# Mutating a nanobody against inorganic pyrophosphatase Ppa

The target was inorganic pyrophosphatase Ppa from Desulfosarcina.

Target sequence: MAVITTLQKADKFEIEKYKPPKDIRSLSKTHVPYSGSPQKHPLEPDQIILIPDPYNPKSPYLEFSKNDITHVEKLANVVNMAGETVTMARIWVKKGSLAIHCTPFQVTSL

Starting nanobody, numbered sequentially along the chain: QVKLEESGGGSVQAGGSLRLSCAASGHTFSNYVMGWFRQVPGKEREGVARIYPSIGITWYADSVRDRFTISQDNAKNTVYLQMNSLKLEDTAIYYCTLRDIPPRADLEWIAVWGQGTQVTVSS

Computed backbone of the complex, before any changes:
Amino acid sequence: MAVITTLQKADKFEIEKYKPPKDIRSLSKTHVPYSGSPQKHPLEPDQIILIPDPYNPKSPYLEFSKNDITHVEKLANVVNMAGETVTMARIWVKKGSLAIHCTPFQVTSL
Amino acid sequence: QVKLEESGGGSVQAGGSLRLSCAASGHTFSNYVMGWFRQVPGKEREGVARIYPSIGITWYADSVRDRFTISQDNAKNTVYLQMNSLKLEDTAIYYCTLRDIPPRADLEWIAVWGQGTQVTVSS
């Protein structure tokens, strides 16, 4: 069985299910903040996609497990190049957790 | 196109062991993840274990950590789930999965899963 899909522009990550941090200094000892446009993972319900640069559709994205995110701050929305309002957030991710950083690469000589 | 051939599974008494296998063919993804999720009828799917074959990194759900081990063969086309110290709660249908990790978010996202393998743990 197979599915082929695309990341939907309006897919809503459930920011309201998370608390904003109260003590950033203490949280920073055990967590790392990442900012961007959070979206539901199109294939994995326990994962999220974070797009750091919503103005560049070719920019790298990040994947995180929802279980590794403990706090979320809502940031000011942005309007992308297509005129769409994009939700922005800062997510606080547990240090030591496994995440994915997917980027294009240039073929280089050794 | 992409095909997953699953094997293993069956019935075992609590405390016993089973080994699941999953062979992938017909893909050319350079960056992908293989693993298992499980489902009890009427409940949501639960991720069990993942392996990222190109770098060999593994992930486990808390409920199976230290009891289950995911591994791959040398050709990185087959993954194995060794399930030890099985509990009644491990009874489920186990689905092998392969998912690509596209280099850009605006590309197609592709996932494949097998027909599922029943695992039954009895007291």
């Amino acid at each position: 069985m197979a599915v082929i899909t695309t990341l939907q522009k309006a897919d809503k990550f459930e920011i309201e299910k998370y608390k904003p941090p109260k003590d950033i200094r203490s949280l920073s000892k055990t967590h790392v903040p990442y900012s961007g446009s959070p979206q539901k993972h199109p294939l994995e319900p326990d994962q999220i996609i974070l797009i750091p640069d919503p103005y560049n559709p070719k920019s790298p994205y990040l994947e995180f497990s929802k279980n590794d995110i403990t706090h979320v701050e809502k940031l000011a929305n942005v309007v992308n190049m297509a005129g769409e309002t994009v939700t922005m957030a800062r997510i606080w991710v547990k240090k030591g957790s496994l995440a994915i950083h997917c980027t294009p690469f240039q073929v280089t000589s050794l | 196109q992409v095909k997953l051939e699953e094997s293993g599974g069956g019935s075992v008494q609590a405390g016993g062991s089973l080994r699941l296998s999953c062979a992938a063919s017909g893909h050319t993804f350079s960056n992908y993840v293989m693993g298992w999720f499980r489902q009890v009828p009427g409940k949501e799917r639960e991720g069990v274990a993942r392996i990222y074959p190109s770098i060999g990194i593994t992930w486990y759900a808390d409920s199976v950590r230290d009891r289950f081990t995911i591994s791959q063969d040398n050709a990185k086309n087959t993954v194995y789930l060794q399930m030890n110290s099985l509990k009644l709660e491990d009874t489920a249908i186990y689905y092998c999965t392969l998912r690509d990790i596209p280099p850009r978010a605006d590309l197609e996202w592709i996932a494949v899963w097998g027909q599922g393998t029943q695992v039954t743990v009895s007291s």

All structures and effects on binding described here were computed, not measured.

## Trp109 to Phe

In the nanobody's CDR3, Trp109 paired its backbone with target Thr5 and lay against Thr6, His41, Pro42, Leu43, Ile49 and Tyr61. With Phe, predicted binding was essentially unchanged, and Trp stayed. Phe preserved the backbone bond and much of the packing, so a smaller ring apparently sufficed.

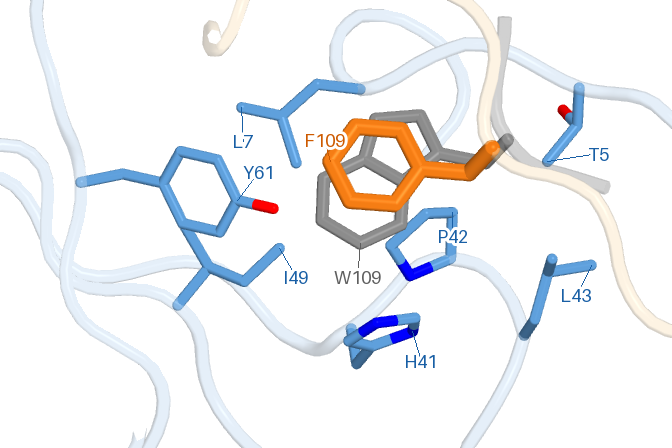
Trp109 to Phe, with the old side chain gray, the new one orange, and target residues including Pro42 and Tyr61 blue. Dashes in these pictures mark polar contacts in a single prediction; the text goes by what most predictions agree on, which may be fewer bonds.

## Pro102 to Phe

The backbone of CDR3 Pro102 hydrogen-bonded to target Tyr61. The calculation strongly disfavored Phe. The mutant could not be placed reliably, perhaps because the loop needed proline's rigidity or lacked room for Phe.

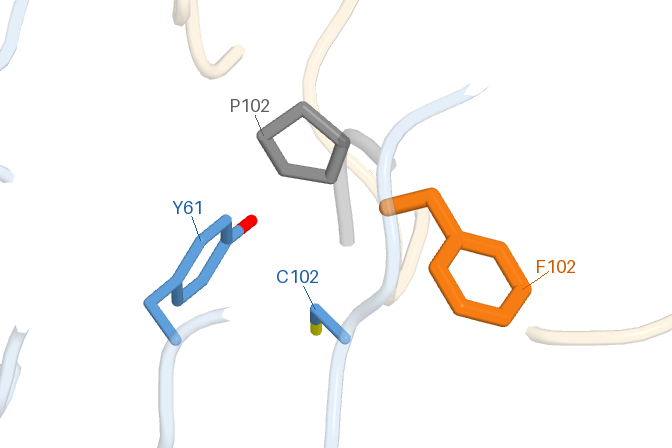
Pro102 to Phe, beside target Tyr61 and Cys102.

## Asp100 to Gly, Ala105 to Phe, Asp106 to Ser

Within CDR3, Asp100 had no consistent partner, Ala105 rested on target Tyr61, and Asp106 grazed target Pro57. This mutant was predicted to bind worse. Its binding geometry was uncertain, and no single mutation could be blamed.

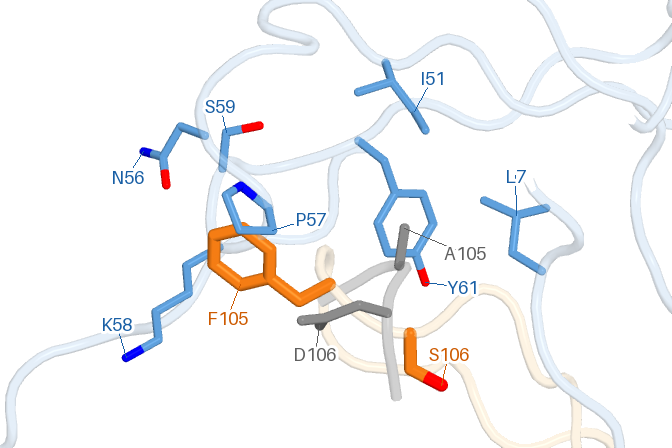
Ala105 to Phe and Asp106 to Ser, superimposed on the earlier pose near target Pro57 and Tyr61.

## Arg50 to Lys

Arg50 in CDR2 formed a salt bridge with target Asp46. The modelled interaction got stronger with Lys, and this became the working design. Lys50 bridged to target Glu44 instead, which framework Phe37 now also touched, while framework Trp113 lost its packing against target Met1. The smaller cation may have fitted this acidic loop more comfortably.

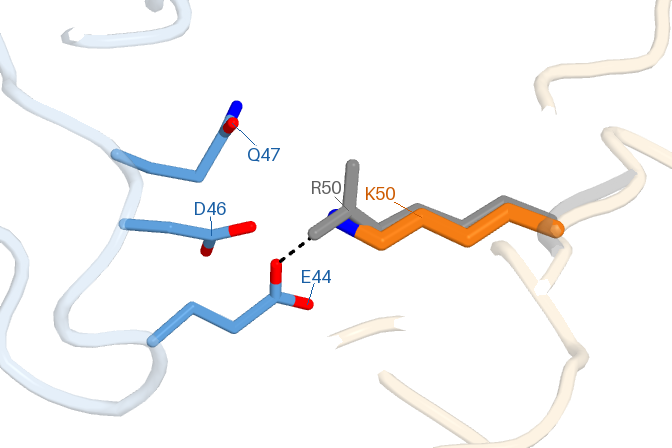
Arg50 to Lys, near target Glu44, Asp46 and Gln47.

## Ile57 to Thr, Arg99 to Asn, Ile101 to Val

CDR2 Ile57 touched target Leu98, and CDR3 Ile101 touched target Ile100. Arg99, also in CDR3, hydrogen-bonded to target His41, lay against Leu43 and formed salt bridges with Glu44 and Glu63. Predicted binding was far worse with these mutations. No convincing complex emerged, plausibly because a positive charge and hydrophobic surface were removed together.

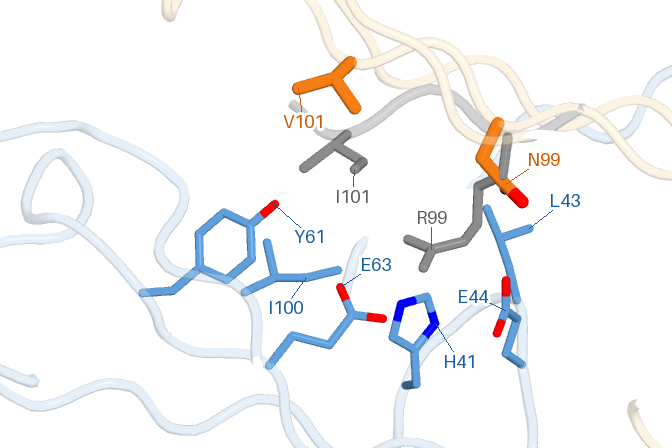
Arg99 to Asn and Ile101 to Val, overlaid on the earlier pose near target Glu44, Glu63 and Ile100.

## Lys50 to Arg, Asp106 to Gly, Trp109 to Tyr

Lys50 paired with target Glu44, Asp106 leaned on target Pro57, and Trp109 covered the patch around target Pro42. The combination was heavily disfavored by the calculation. It gave no dependable structure to explain why, although Gly could have loosened CDR3 and Tyr could have put a hydroxyl in nonpolar surroundings.

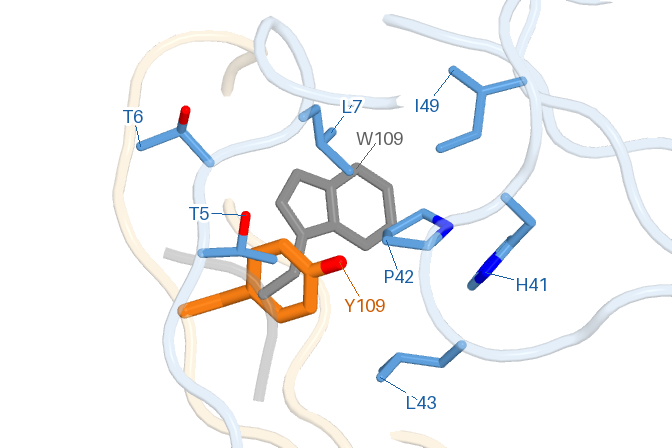
Trp109 to Tyr, among target His41, Pro42, Leu43 and Ile49.

## Ala105 to Ile

CDR3 Ala105 reached only target Tyr61. The Ile mutant was predicted to bind better and became the working design. Ile105 extended to target Leu7, Ile51, Pro57, Lys58 and Ser59 as well, and made a backbone hydrogen bond with Ser59. Nearby, Asp106 gained contact with target Lys58, and Trp109 with target Leu7. The branched side chain probably filled a largely hydrophobic recess that a methyl group had left open.

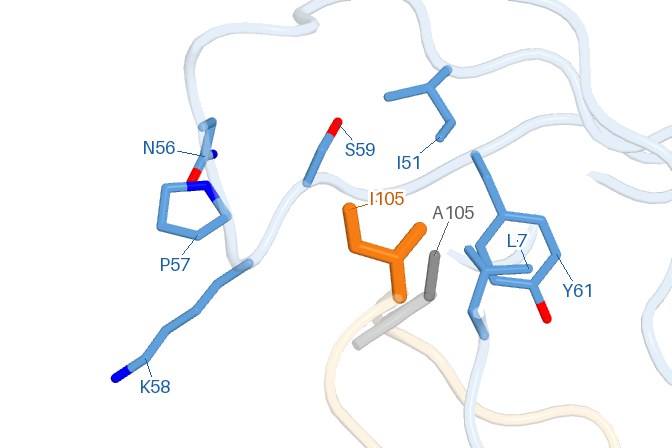
Ala105 to Ile, with target Leu7, Ile51, Ser59 and Tyr61.

## Lys50 to Arg

Lys50 still formed its salt bridge to target Glu44. Restoring Arg weakened the modelled interaction. Arg reached both Glu44 and Asp46 on the target, but binder Val112 lost contact with target Ala2. Fit seemed to matter more here than additional charge pairing.

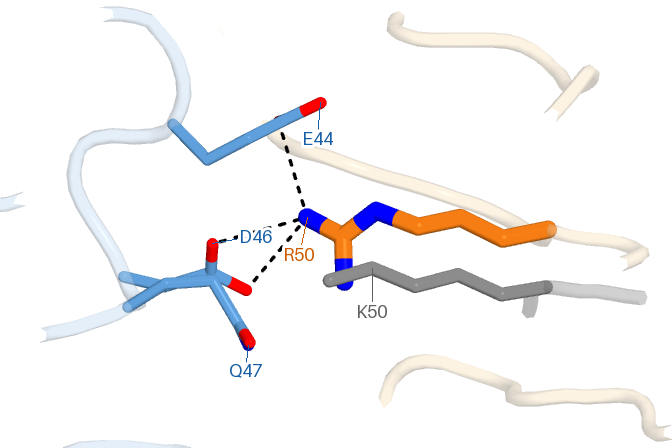
Lys50 to Arg, beside target Glu44 and Asp46.

## Thr58 to Leu

Thr58 in CDR2 only brushed target Leu98. The calculation was indifferent to Leu, so the working design kept Thr. Leu found no lasting contact, suggesting that its extra hydrophobic surface went unused.

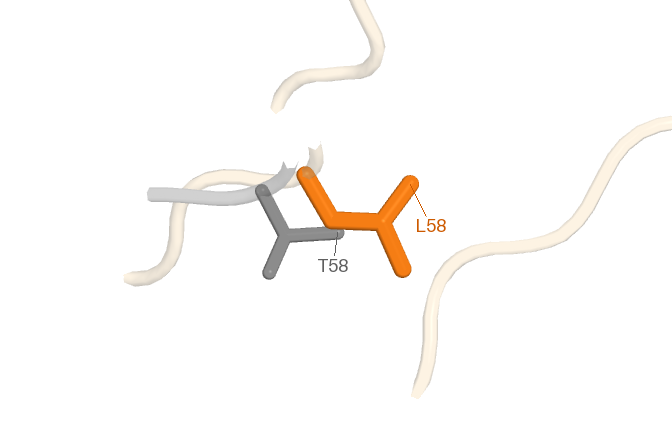
Thr58 to Leu, with no target residue near enough to draw.

## Thr58 to Phe

The same Thr58, at the fringe of target Leu98, was changed to Phe. This mutant was predicted to bind worse. The ring merely skimmed that leucine, while binder Trp109 and Val112 lost contact with target Leu7 and Ala2, respectively. The cost may have been indirect, since local contacts did not explain it.

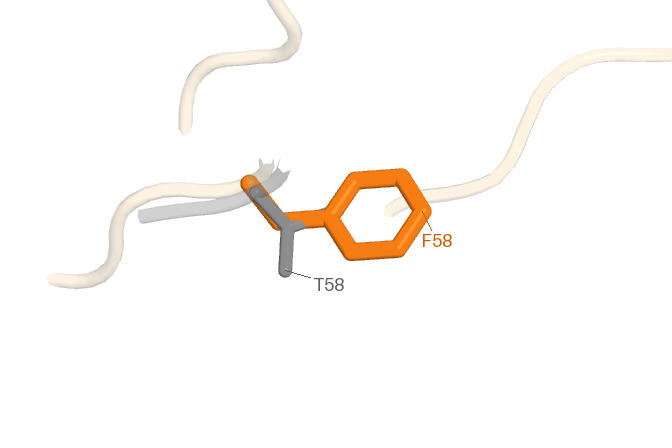
Thr58 to Phe, with the target too distant to appear.

## Arg99 to Gly

Arg99 linked CDR3 to target His41, Glu44 and Glu63. With Gly alone substituted, the modelled interaction became much weaker. The nanobody had no reliable placement, consistent with Arg anchoring it to the glutamates, though added backbone flexibility could also have contributed.

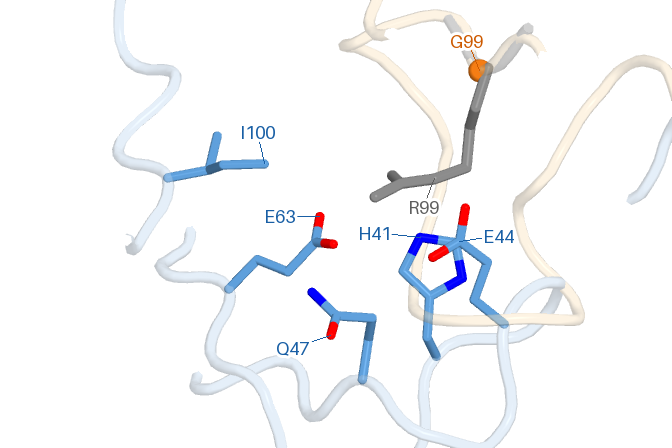
Arg99 to Gly, laid over the earlier pose near target His41, Glu44 and Glu63.

## Arg104 to Asp

CDR3 Arg104 lay against target Lys58. Asp was sharply disfavored by the calculation, and no trustworthy arrangement resulted. An acid might have seemed a natural partner for lysine, but the long arginine side chain perhaps supplied packing that Asp could not.

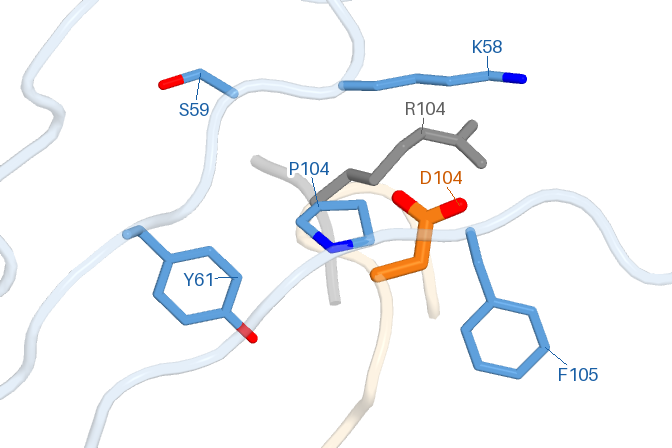
Arg104 to Asp, near target Lys58, Ser59 and Tyr61.

## Lys50 to Arg, Ile101 to Met, Trp109 to Phe

Lys50 bridged to target Glu44, Ile101 touched target Ile100 and Cys102, and Trp109 spanned the patch including target Leu7, Pro42 and Tyr61. Together the mutations made predicted binding worse. Arg added target Asp46, Met only grazed target Tyr61 and Ile100, and Phe gave up target Thr6, His41 and Ile49. The framework contacts shifted too, with Arg45 engaging target Leu43 and Pro45 as Phe37 left target Glu44. Arg50 had been unfavorable alone, so the other mutations' share was unclear.

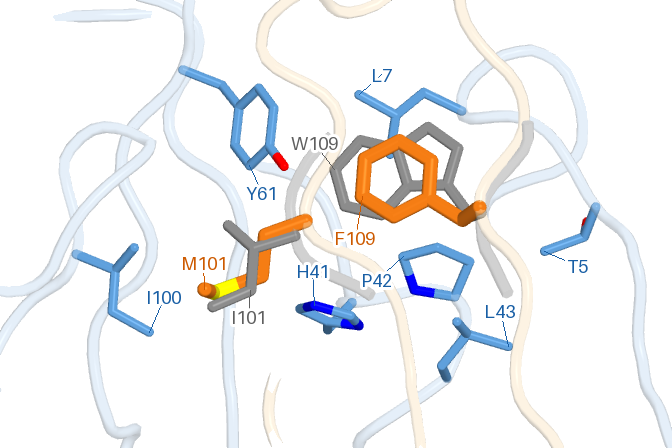
Trp109 to Phe and Ile101 to Met, with target Pro42, Tyr61 and Ile100.

## Lys50 to Arg, Ile101 to Met, Glu108 to Asn

CDR3 Glu108 rested on target Ile4, while Lys50 still met target Glu44 and Ile101 met target Ile100 and Cys102. This mutant was predicted to bind far worse. On the target, Arg reached Glu44, Asp46 and Gln47, Met held only Cys102, and Asn retained Ile4. Arg99 lost its hydrogen bond to target His41, and Trp109 and Ile110 came away from target Thr6 and Ile4, respectively. The combination may have unsettled CDR3 broadly.

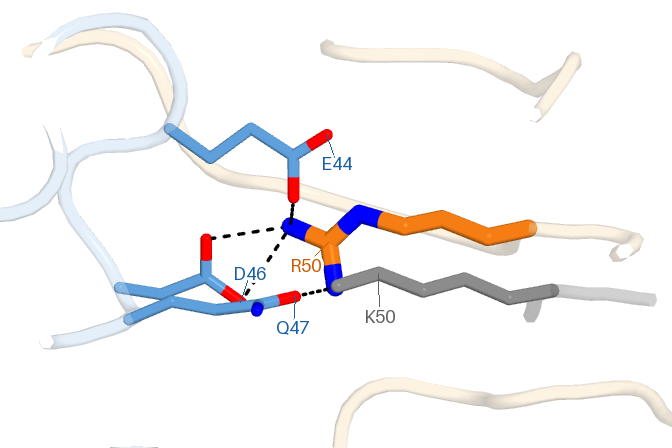
Lys50 to Arg, facing target Glu44, Asp46 and Gln47.

## Pro103 to Ser, Asp106 to Glu, Leu107 to His

In CDR3, Pro103 lightly touched target Ser59, Pro60, Tyr61 and Cys102, Asp106 lay on target Lys58, and Leu107 had no regular partner. The modelled interaction got weaker. Ser just reached target Tyr61, Glu skimmed target Pro57 and Lys58, and His remained unengaged. Ile105 lost its packing on target Lys58 and Ser59 along with its backbone bond, suggesting that its neighbors had helped position it.

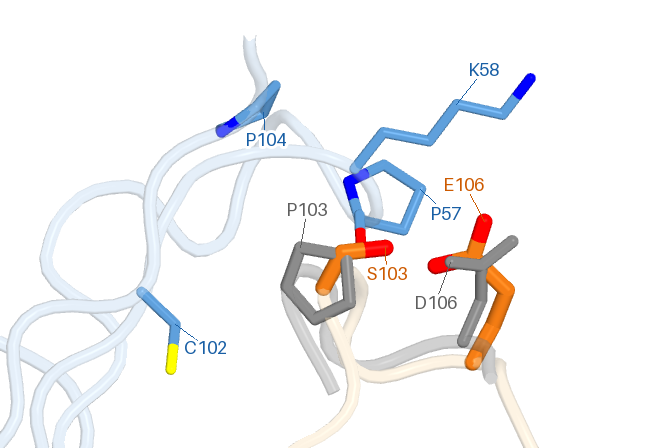
Pro103 to Ser and Asp106 to Glu, near target Pro57, Lys58 and Cys102.

## Ile57 to Lys, Trp109 to Phe, Ala111 to Ile

Ile57 touched target Leu98, Trp109 occupied the patch around target Pro42, and CDR3 Ala111 contacted target Leu43 while pairing its backbone with target Val3. The calculation favored this mutant, which became the working design. Lys57 still lay on target Leu98, and Phe109 kept its backbone bond and central packing, though no longer its packing on target Thr5, Thr6 and Leu7. Binder Trp59 and Ile101 lost target Leu98 and Cys102, respectively. Ile111 kept alanine's contacts and added packing on target Val3. That hydrophobic contact was a plausible source of the gain, but it was never tested alone.

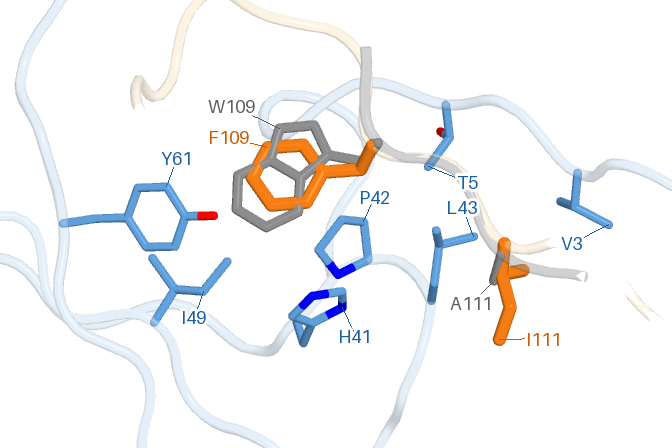
Trp109 to Phe and Ala111 to Ile, with target Val3, Pro42, Leu43 and Tyr61.

## Phe109 to Leu

Phe109 sat against target His41, Pro42, Leu43, Ile49 and Tyr61. Leu was predicted to bind worse, so Phe remained. Leu preserved the backbone bond and picked up packing on target Thr5 and Leu7, but lost His41, Ile49 and Tyr61. A flat ring probably spanned this surface better.

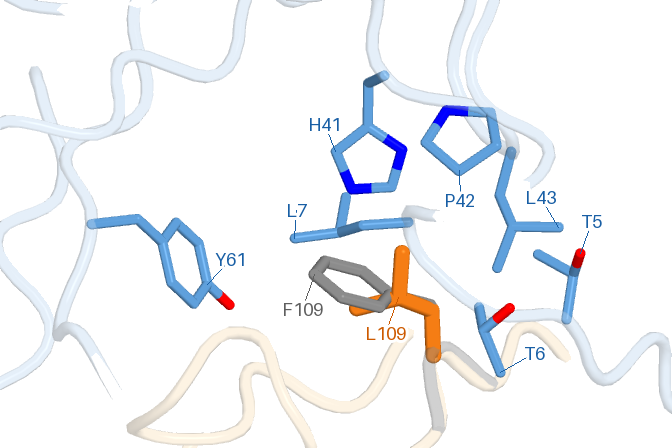
Phe109 to Leu, among target Thr5, Leu7, His41 and Tyr61.

## The final design and what the predictions favored

The best design carried Arg50 to Lys, Ile57 to Lys, Ala105 to Ile, Trp109 to Phe and Ala111 to Ile. It was predicted to bind far better than the starting nanobody, with moderate confidence in the modelled interface.

Final sequence: QVKLEESGGGSVQAGGSLRLSCAASGHTFSNYVMGWFRQVPGKEREGVAKIYPSIGKTWYADSVRDRFTISQDNAKNTVYLQMNSLKLEDTAIYYCTLRDIPPRIDLEFIIVWGQGTQVTVSS

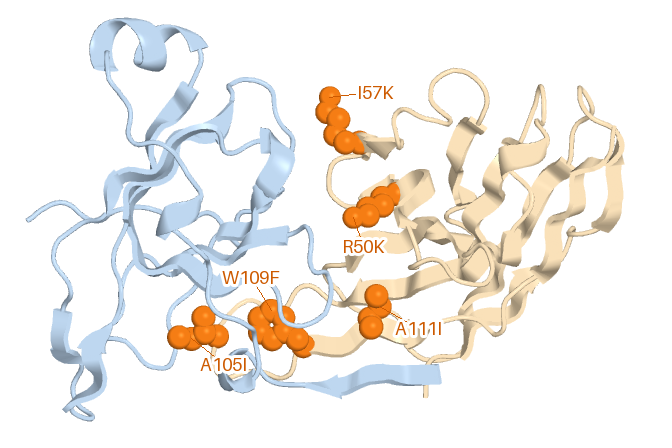
The final complex, with the target pale blue, the nanobody pale orange, and side chains that differ from the start as orange spheres.

CDR3 carried most of the modelled interface, with the backbones of binder residues 109, 111 and framework 113 pairing along the target's first strand. The predictions favored Ile at binder position 105, reaching toward target Leu7 and Ile51, and Phe or Trp at 109. Ile111 and Lys57 were supported only as part of a combination. Facing the target's acidic patch, the predictions favored positive side chains: Arg at 99, and Lys rather than Arg at 50.

The single mutations to avoid, by these calculations, were Arg99 to Gly, Pro102 to Phe, Arg104 to Asp, Phe109 to Leu and the return to Arg50. Enlarging Thr58 brought no predicted benefit. Every combination that altered Ile101 or Asp106 was also disfavored, which argued for keeping both, although neither was tested alone.